# Mutating a minibinder against Chloropicon glutaredoxin

Target, glutaredoxin from Chloropicon: MPPKVILYTSSVSFGASTRGHTSNMKHILDSKGVKYEEVDLATNRERADEMVKVSGGERKLPQLHVDEKSYGGWDSVQELEDCGELSKILQV

Starting minibinder: SEEEEERIVQRGVRIIQENYLADDKDDTLLFIIDDDRGGDFSPSEQRMARRALKMIKELKKEYLAKNQ

A model of the two together, with the target as the first chain:
């Protein structure tokens, strides 16, 4: 049964770091062949509450959720990839 | 340039205006703009984020005054 994967982003971010992290996140998910829903909070404000509820208050973007658990942003995802856990979490 | 910065700011403000003016949660606007990413913003990026936030807050005040 494939995992439910949601990537929360913002199209109105002014920070180059945030844009770079979003690009890296999309790249790693795509490279692993993961199906995911991208949710742009700039145009989907109603989804912001669900993100914050699941994460226990974490608001930084981009934010990866897998099966209703937050795995944080690019720094966290990079750590998971470096230690070999990301593919297990994504069931790929 | 200042002209490019203003264009970028106006685009972001327009998107927020179209989607968020009725929202009474100011913190939603802050994290969508991401102006507090650990101090990673360049001076130009900081200026753009602060200007956009100021504009959105003023637009939201005007909206609420007219509709409340």
């Amino acid at each position: 049964m494939p995992p439910k994967v949601i990537l929360y982003t913002s199209s109105v971010s002014f920070g180059a770091s945030t844009r770079g992290h979003t690009s890296n996140m999309k790249h790693i998910l795509d490279s692993k062949g993961v199906k995911y829903e991208e949710v742009d909070l700039a145009t989907n404000r109603e989804r912001a509450d669900e993100m914050v509820k699941v994460s226990g208050g974490e608001r930084k973007l981009p934010q990866l959720h897998v099966d209703e658990k937050s795995y944080g942003g690019w720094d966290s995802v990079q750590e998971l990839e470096d230690c070999g856990e990301l593919s297990k979490i994504l069931q790929v | 340039s200042e002209e490019e910065e203003e264009r970028i700011v106006q685009r972001g403000v327009r998107i927020i205006q179209e989607n968020y003016l009725a929202d009474d949660k100011d913190d939603t606007l802050l994290f969508i703009i991401d102006d507090d990413r650990g101090g990673d913003f360049s001076p130009s990026e900081q200026r753009m984020a602060r200007r956009a936030l100021k504009m959105i807050k003023e637009l939201k005040k005007e909206y609420l005054a007219k509709n409340q």

All structures and binding effects described here were inferred by computation rather than observed.

## Round 1: K25->M/D27->N/A49->S

The binder's loop residue K25 formed a salt bridge with target D49, while D27 (helix 2) and A49 (helix 3) grazed target R59 and F14, respectively. Our model estimated that these mutations diminished binding, so the starting design remained the parent. The variant could not be placed reliably. Losing the salt bridge may have mattered, but that change was not tested alone.

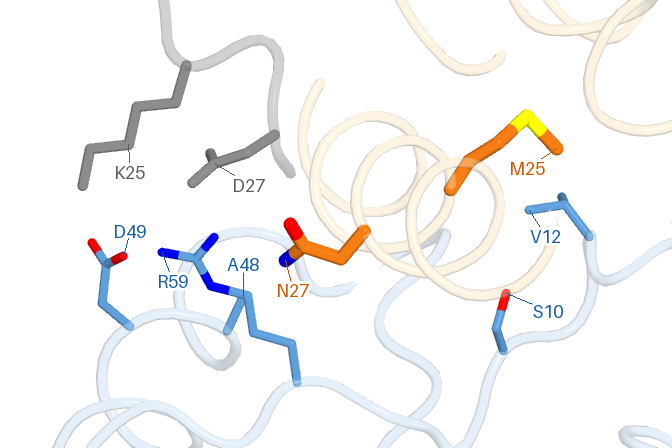
K25->M and D27->N overlaid on the parent's pose, with old side chains gray, new ones orange and target residues, including D49 and R59, blue. Only one of the repeated predictions is pictured each time, with dashes for its possible hydrogen bonds; the text follows the consensus of the predictions, so the two can differ.

## Round 2: F41->M

F41, in a binder loop, rested against target G15. F41->M was predicted to enhance affinity and was carried forward. The methionine packed against target F14, although binder I32 lost contact with target A42. A flexible hydrophobic chain may fit beside F14 more easily than a rigid ring.

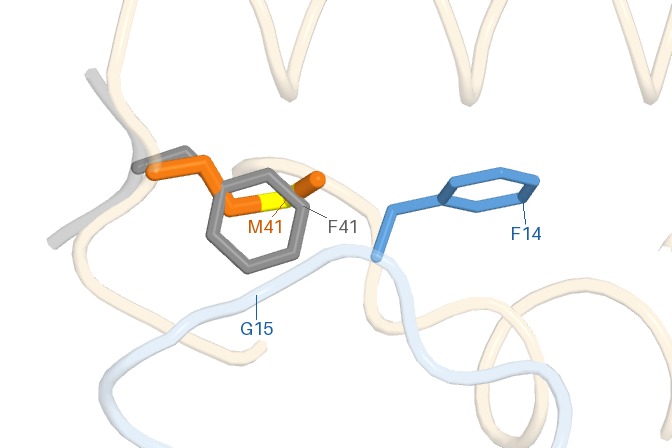
F41->M beside target F14 and G15.

## Round 3: G12->K/D23->E/I32->L

Binder G12 (helix 1) scarcely reached target V12, and loop residue D23 paired with target R45. I32 (helix 2) touched target V12 and L41, its backbone hydrogen bonding to target S10. With these mutations, the modelled interaction was reinforced, and the variant became the parent.

K12 lay against target V12 and F14 and bonded to the S13 backbone, despite the nearby positive charge of target R19. E23 kept the salt bridge, while L32 gave up V12 and added a backbone-to-backbone bond with target S13. A closer grip on this target loop probably helped, though no single mutation can be credited.

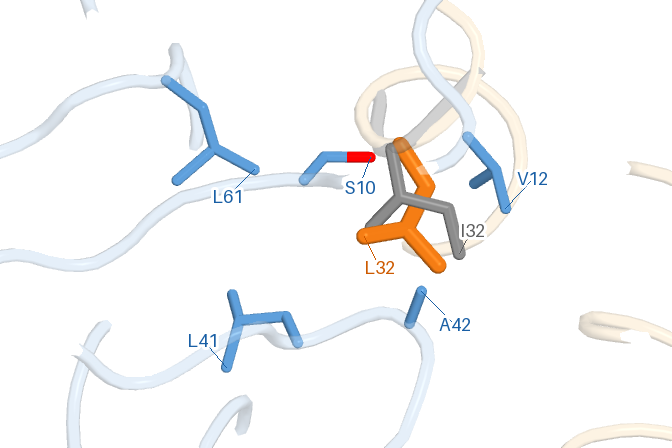
I32->L among target S10, V12 and L41.

## Round 4: D27->E/F31->Y/D35->G

On helix 2, binder D27 formed a salt bridge with target R59, and F31 leaned on the same arginine. Loop residue D35 had no steady partner. When the mutations entered the parent, predicted binding improved, and all three were kept.

E27 added packing to its salt bridge, Y31 reached target K60 as well as R59, and G35 made a backbone-to-backbone bond with target L61. Glycine's flexibility may have allowed that bond, but the longer side chains could also explain the gain.

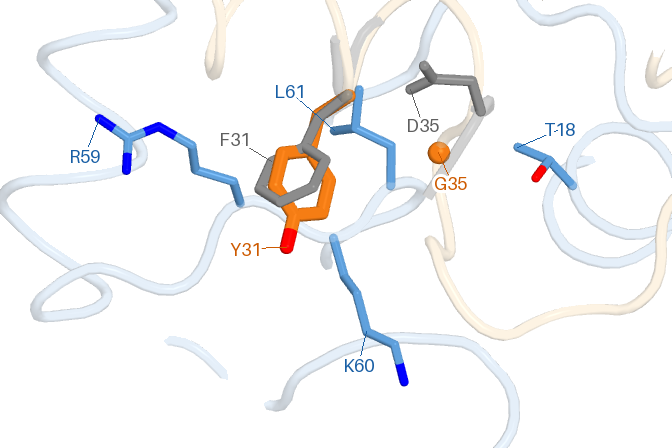
F31->Y and D35->G near target R59, K60 and L61.

## Round 5: K12->W

Binder K12 touched target V12 and F14 and bonded to the S13 backbone. Given K12->W, the variant was expected to fall far short of the parent in binding. Tryptophan bonded to the V12 backbone instead, and binder V9, I16 and E45 lost their packing on target F14, V12 and G15, respectively. The bulky ring probably disturbed its neighbours' fit.

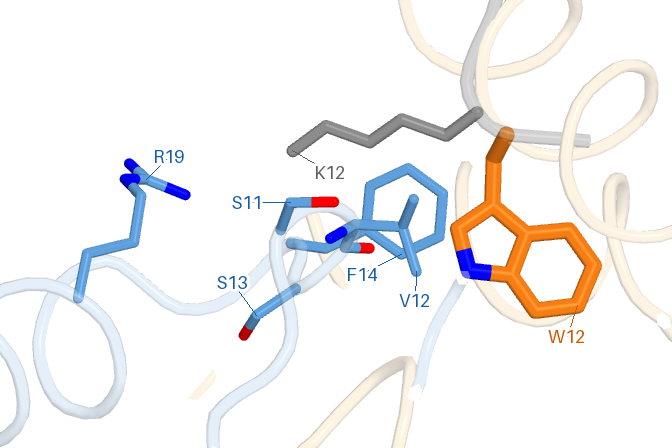
K12->W beside target V12, S13 and F14.

## Round 6: D24->E/E27->Q/A52->R

Binder D24 (loop) and E27 formed salt bridges with target R45 and R59, and A52 (helix 3) touched target F14. On this prediction, the mutations would make binding much weaker. No dependable pose emerged. Plausible causes were the lost charge at position 27 and a large, charged arginine crowding F14.

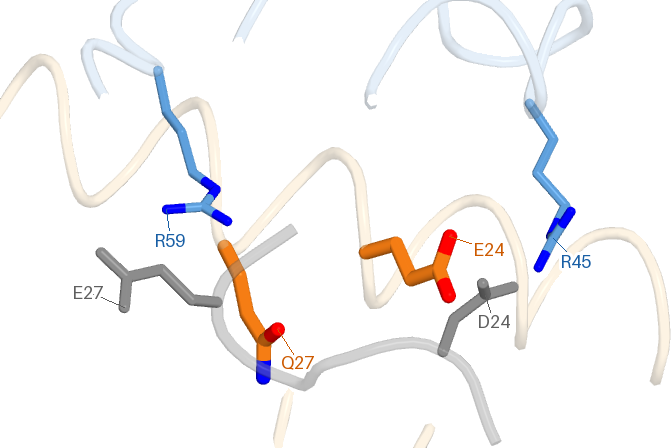
E27->Q and D24->E overlaid on the parent's pose, near target R45 and R59.

## Round 7: I8->M

I8, on the binder's first helix, packed against target F14. Our model estimated that I8->M did not appreciably change binding, and the parent stayed. Methionine only brushed the ring, suggesting that this particular contact had some slack.

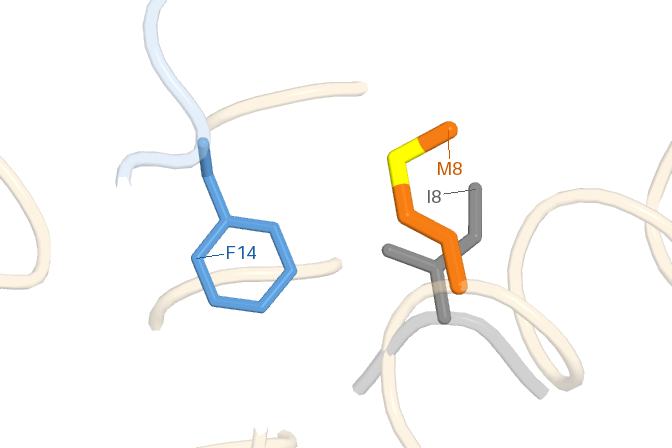
I8->M beside target F14.

## Round 8: K12->M/I33->W/A49->L

Binder K12, I33 (helix 2) and A49 all touched target F14. The first two also hydrogen bonded to target S13, and I33 to the F14 backbone. The combination was computed to be strongly affinity-reducing and was dropped. Its binding geometry was uncertain, but methionine cannot donate lysine's hydrogen bond, and the two enlarged side chains may have left F14 too little room.

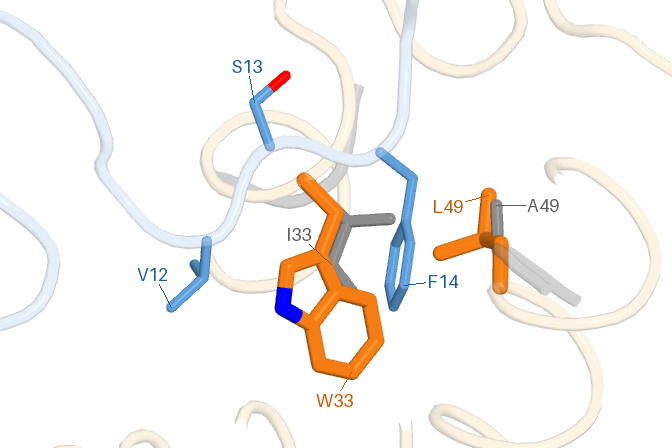
I33->W and A49->L near target V12, S13 and F14.

## Round 9: I16->L/D36->N

Binder I16 (helix 1) sat against target V12, while loop residue D36 only skimmed target S17, T18, H21, K60 and L61. Owing to this pair of mutations, the predicted interaction was reinforced, giving a new parent.

L16 kept the V12 contact, and both N36 and binder D40 now hydrogen bonded to target S17, although I33 lost its bond to target S13. A neutral amide may have helped this acidic binder loop settle against S17, but the leucine's share was unresolved.

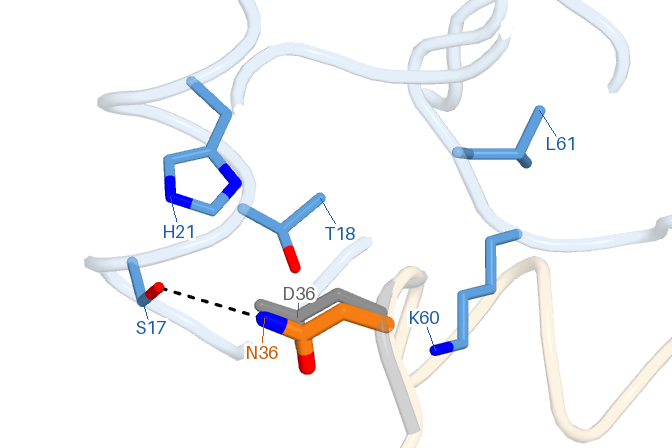
D36->N near target S17, T18 and H21.

## Round 10: K12->Y/Y31->F/N36->D

Binder K12 and N36 hydrogen bonded to target S13 and S17, and Y31 lay against target R59 and K60. When these mutations were introduced, modelled binding weakened, so the parent stood. Y12 retained packing without the S13 bond, F31 shifted toward target L41, M51 and L61, and both bonds to S17 disappeared. The added hydrophobic contact apparently did not repay the lost hydrogen bonds.

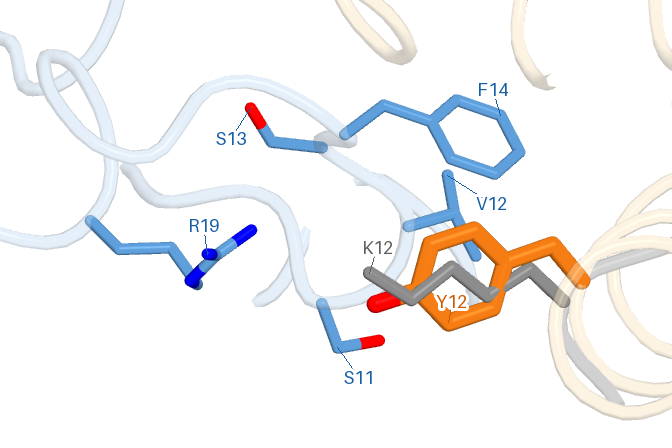
K12->Y beside target V12, S13 and F14.

## Round 11: K12->A/Y31->M/E45->K

Binder K12 gripped the target's V12–F14 stretch, and Y31 met target R59 and K60. E45 (helix 3) touched target F14 and G15 and bonded to the A16 backbone. With these mutations, the variant was expected to bind far less well than the parent. It found no convincing pose. Alanine lacks lysine's reach, and lysine cannot accept a hydrogen bond as glutamate does, so several contacts may have failed together.

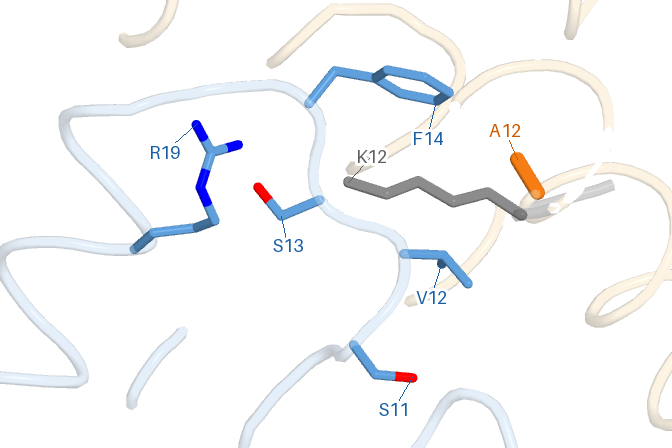
K12->A overlaid on the parent's pose, near target V12, S13 and F14.

## Round 12: I33->Q

Binder I33 held target F14 through packing and a backbone-to-backbone bond. By this prediction, I33->Q would make binding much weaker. Glutamine kept both contacts, yet binder N19 and G35 lost hydrogen bonds to target A42 and L61, and Y31 left target K60. A polar side chain in this hydrophobic spot may have unsettled the wider interface.

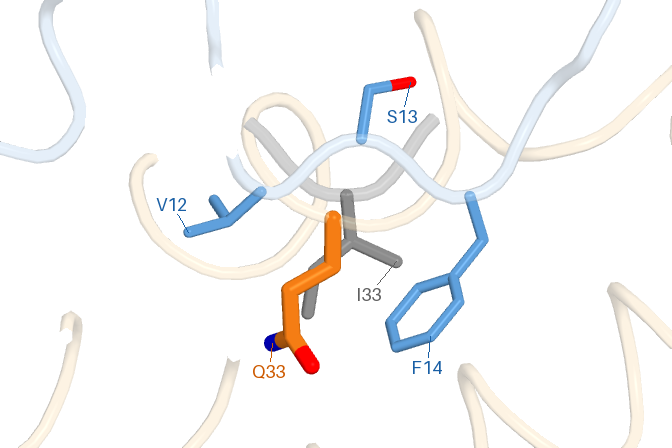
I33->Q beside target V12, S13 and F14.

## Round 13: K12->A/I33->T/G35->S

Binder K12 and I33 flanked target F14, and G35 bonded to the backbone of target L61. Our model estimated that the mutations greatly diminished binding. Without a trustworthy pose, the cause remained open: shorter side chains may have uncovered F14, or serine may have restricted the binder loop.

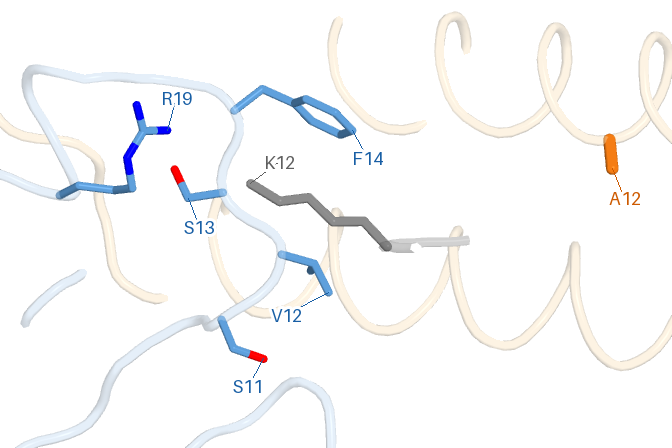
K12->A superimposed on the parent's pose, with target V12, F14 and R19.

## Round 14: V9->R/I15->L/Y20->A

On helix 1, binder V9 touched target F14, and I15 touched target V12 and A42. Loop residue Y20 covered target L41, A42 and R45 and bonded to the L41 backbone. This variant was predicted to reduce affinity sharply. Its placement was unreliable, but removing the tyrosine ring and adding charge beside F14 were both plausible costs.

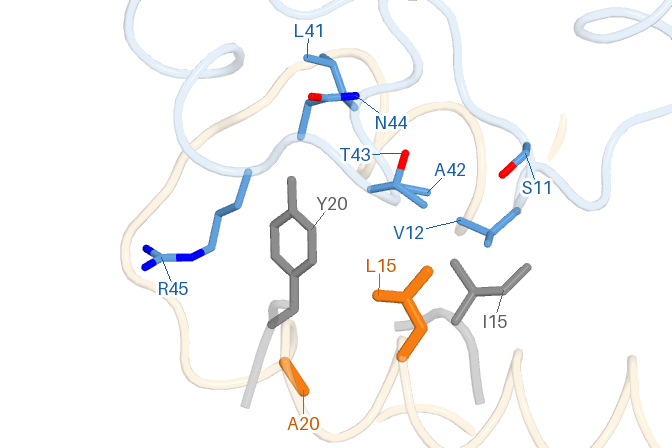
Y20->A and I15->L overlaid on the parent's pose, near target V12, L41, A42 and R45.

## Round 15: Y20->Q

Here binder Y20, with its bond to target L41 and packing across L41, A42 and R45, was changed alone. Due to Y20->Q, the computed interaction was undermined. Glutamine merely grazed R45, and binder N19 and E23 lost their links to target A42 and R45. New contacts from binder D24 and L32 apparently could not replace the tyrosine's broad ring and hydrogen bond.

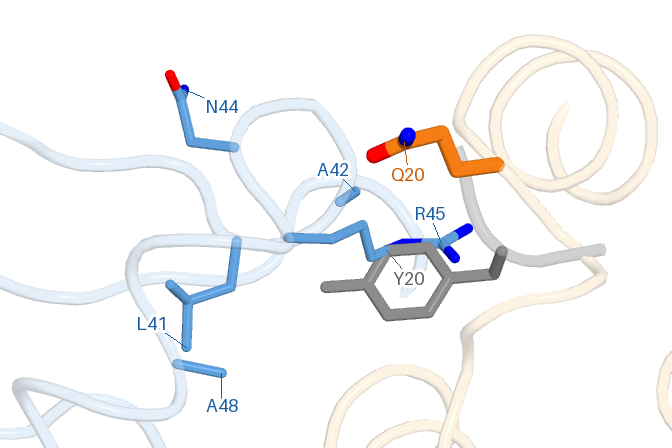
Y20->Q beside target L41, A42 and R45.

## Round 16: Y31->F/D40->E

Binder Y31 touched target R59 and K60, and loop residue D40 bonded to target S17. When both were mutated, predicted binding weakened. F31 exchanged K60 for target L41, M51, V52 and L61, while E40 hardly touched S17. As in round 10, extra hydrophobic contact came with lost bonding to S17, so phenylalanine alone could not be blamed.

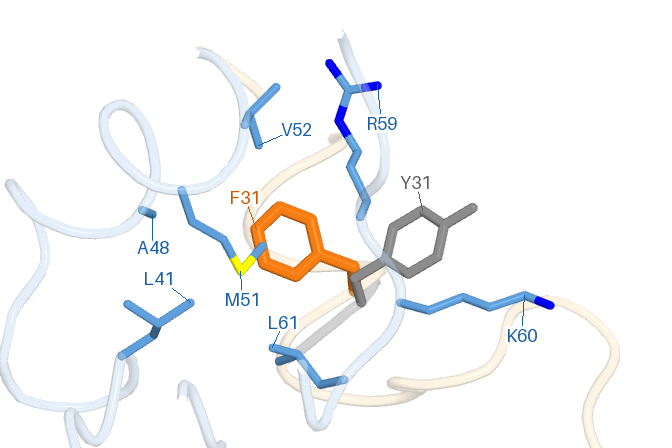
Y31->F among target L41, M51, V52, R59, K60 and L61.

## Round 17: I15->W

Binder I15 nestled against target V12 and A42. Given I15->W, expected binding fell far below the parent's. Tryptophan touched target V12 and T43, while binder K12 and N19 lost their bonds to the backbones of target S13 and A42. The larger ring probably displaced helix 1 from its close fit.

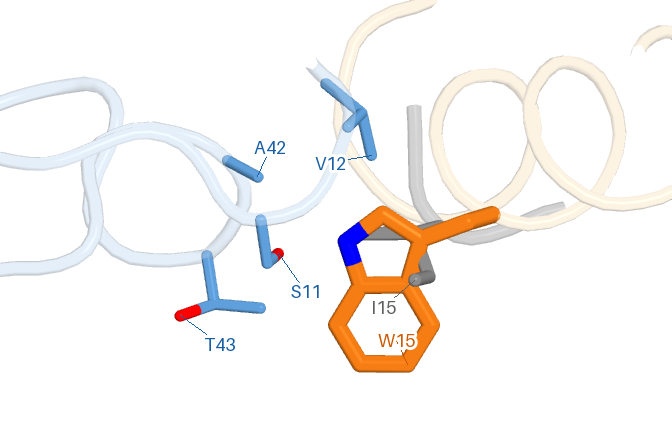
I15->W near target V12, A42 and T43.

## Round 18: L16->W/Y20->E/D40->V

Binder L16 touched target V12, Y20 covered target L41, A42 and R45, and D40 bonded to target S17. On this prediction, the mutations would make binding far weaker. No reliable complex was obtained. Added bulk, the missing tyrosine ring and the lack of a hydrogen-bonding side chain at position 40 could each have contributed.

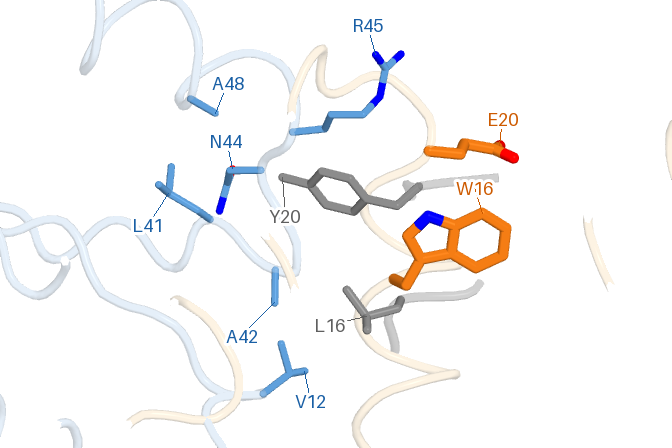
Y20->E and L16->W overlaid on the parent's pose, near target V12, L41 and R45.

## The resulting design

The best design came from round 9 and was predicted to bind far better than the start, with a confidently modelled interface. It carried G12->K/I16->L/D23->E/D27->E/F31->Y/I32->L/D35->G/D36->N/F41->M.

Final sequence: SEEEEERIVQRKVRILQENYLAEDKDETLLYLIDGNRGGDMSPSEQRMARRALKMIKELKKEYLAKNQ

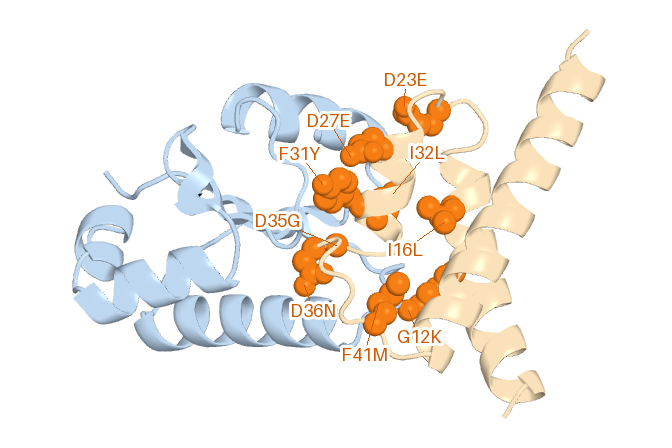
The final complex, with the target pale blue, the binder pale orange and side chains that differ from the start as orange spheres.

## What this target wants from a binder

The predictions favored a snug, largely hydrophobic cradle for target F14, including binder V9, I33, M41, M48 and the small A49 and A52. Position 8 tolerated either isoleucine or methionine. Beside target V12, they favored medium aliphatic side chains at binder positions 15 and 16, with a slender lysine at 12 reaching the target's S13 backbone.

Around this core, the favored binder had Y20 against target L41, acidic residues at 23 and 27 facing target R45 and R59, and N36 and D40 bonding to target S17. Its E45 bonded to target A16, and the backbones of L32, I33 and G35 paired with the target's own. Y31 also belonged to this set, though it, like most retained mutations, was tested only in combination.

The predictions argued most directly against tryptophan at binder positions 12 or 15 and glutamine at 20 or 33. Combined mutations further suggested avoiding extra bulk or charge in the F14 cradle, and not trading hydrogen bonds for more hydrophobic contact.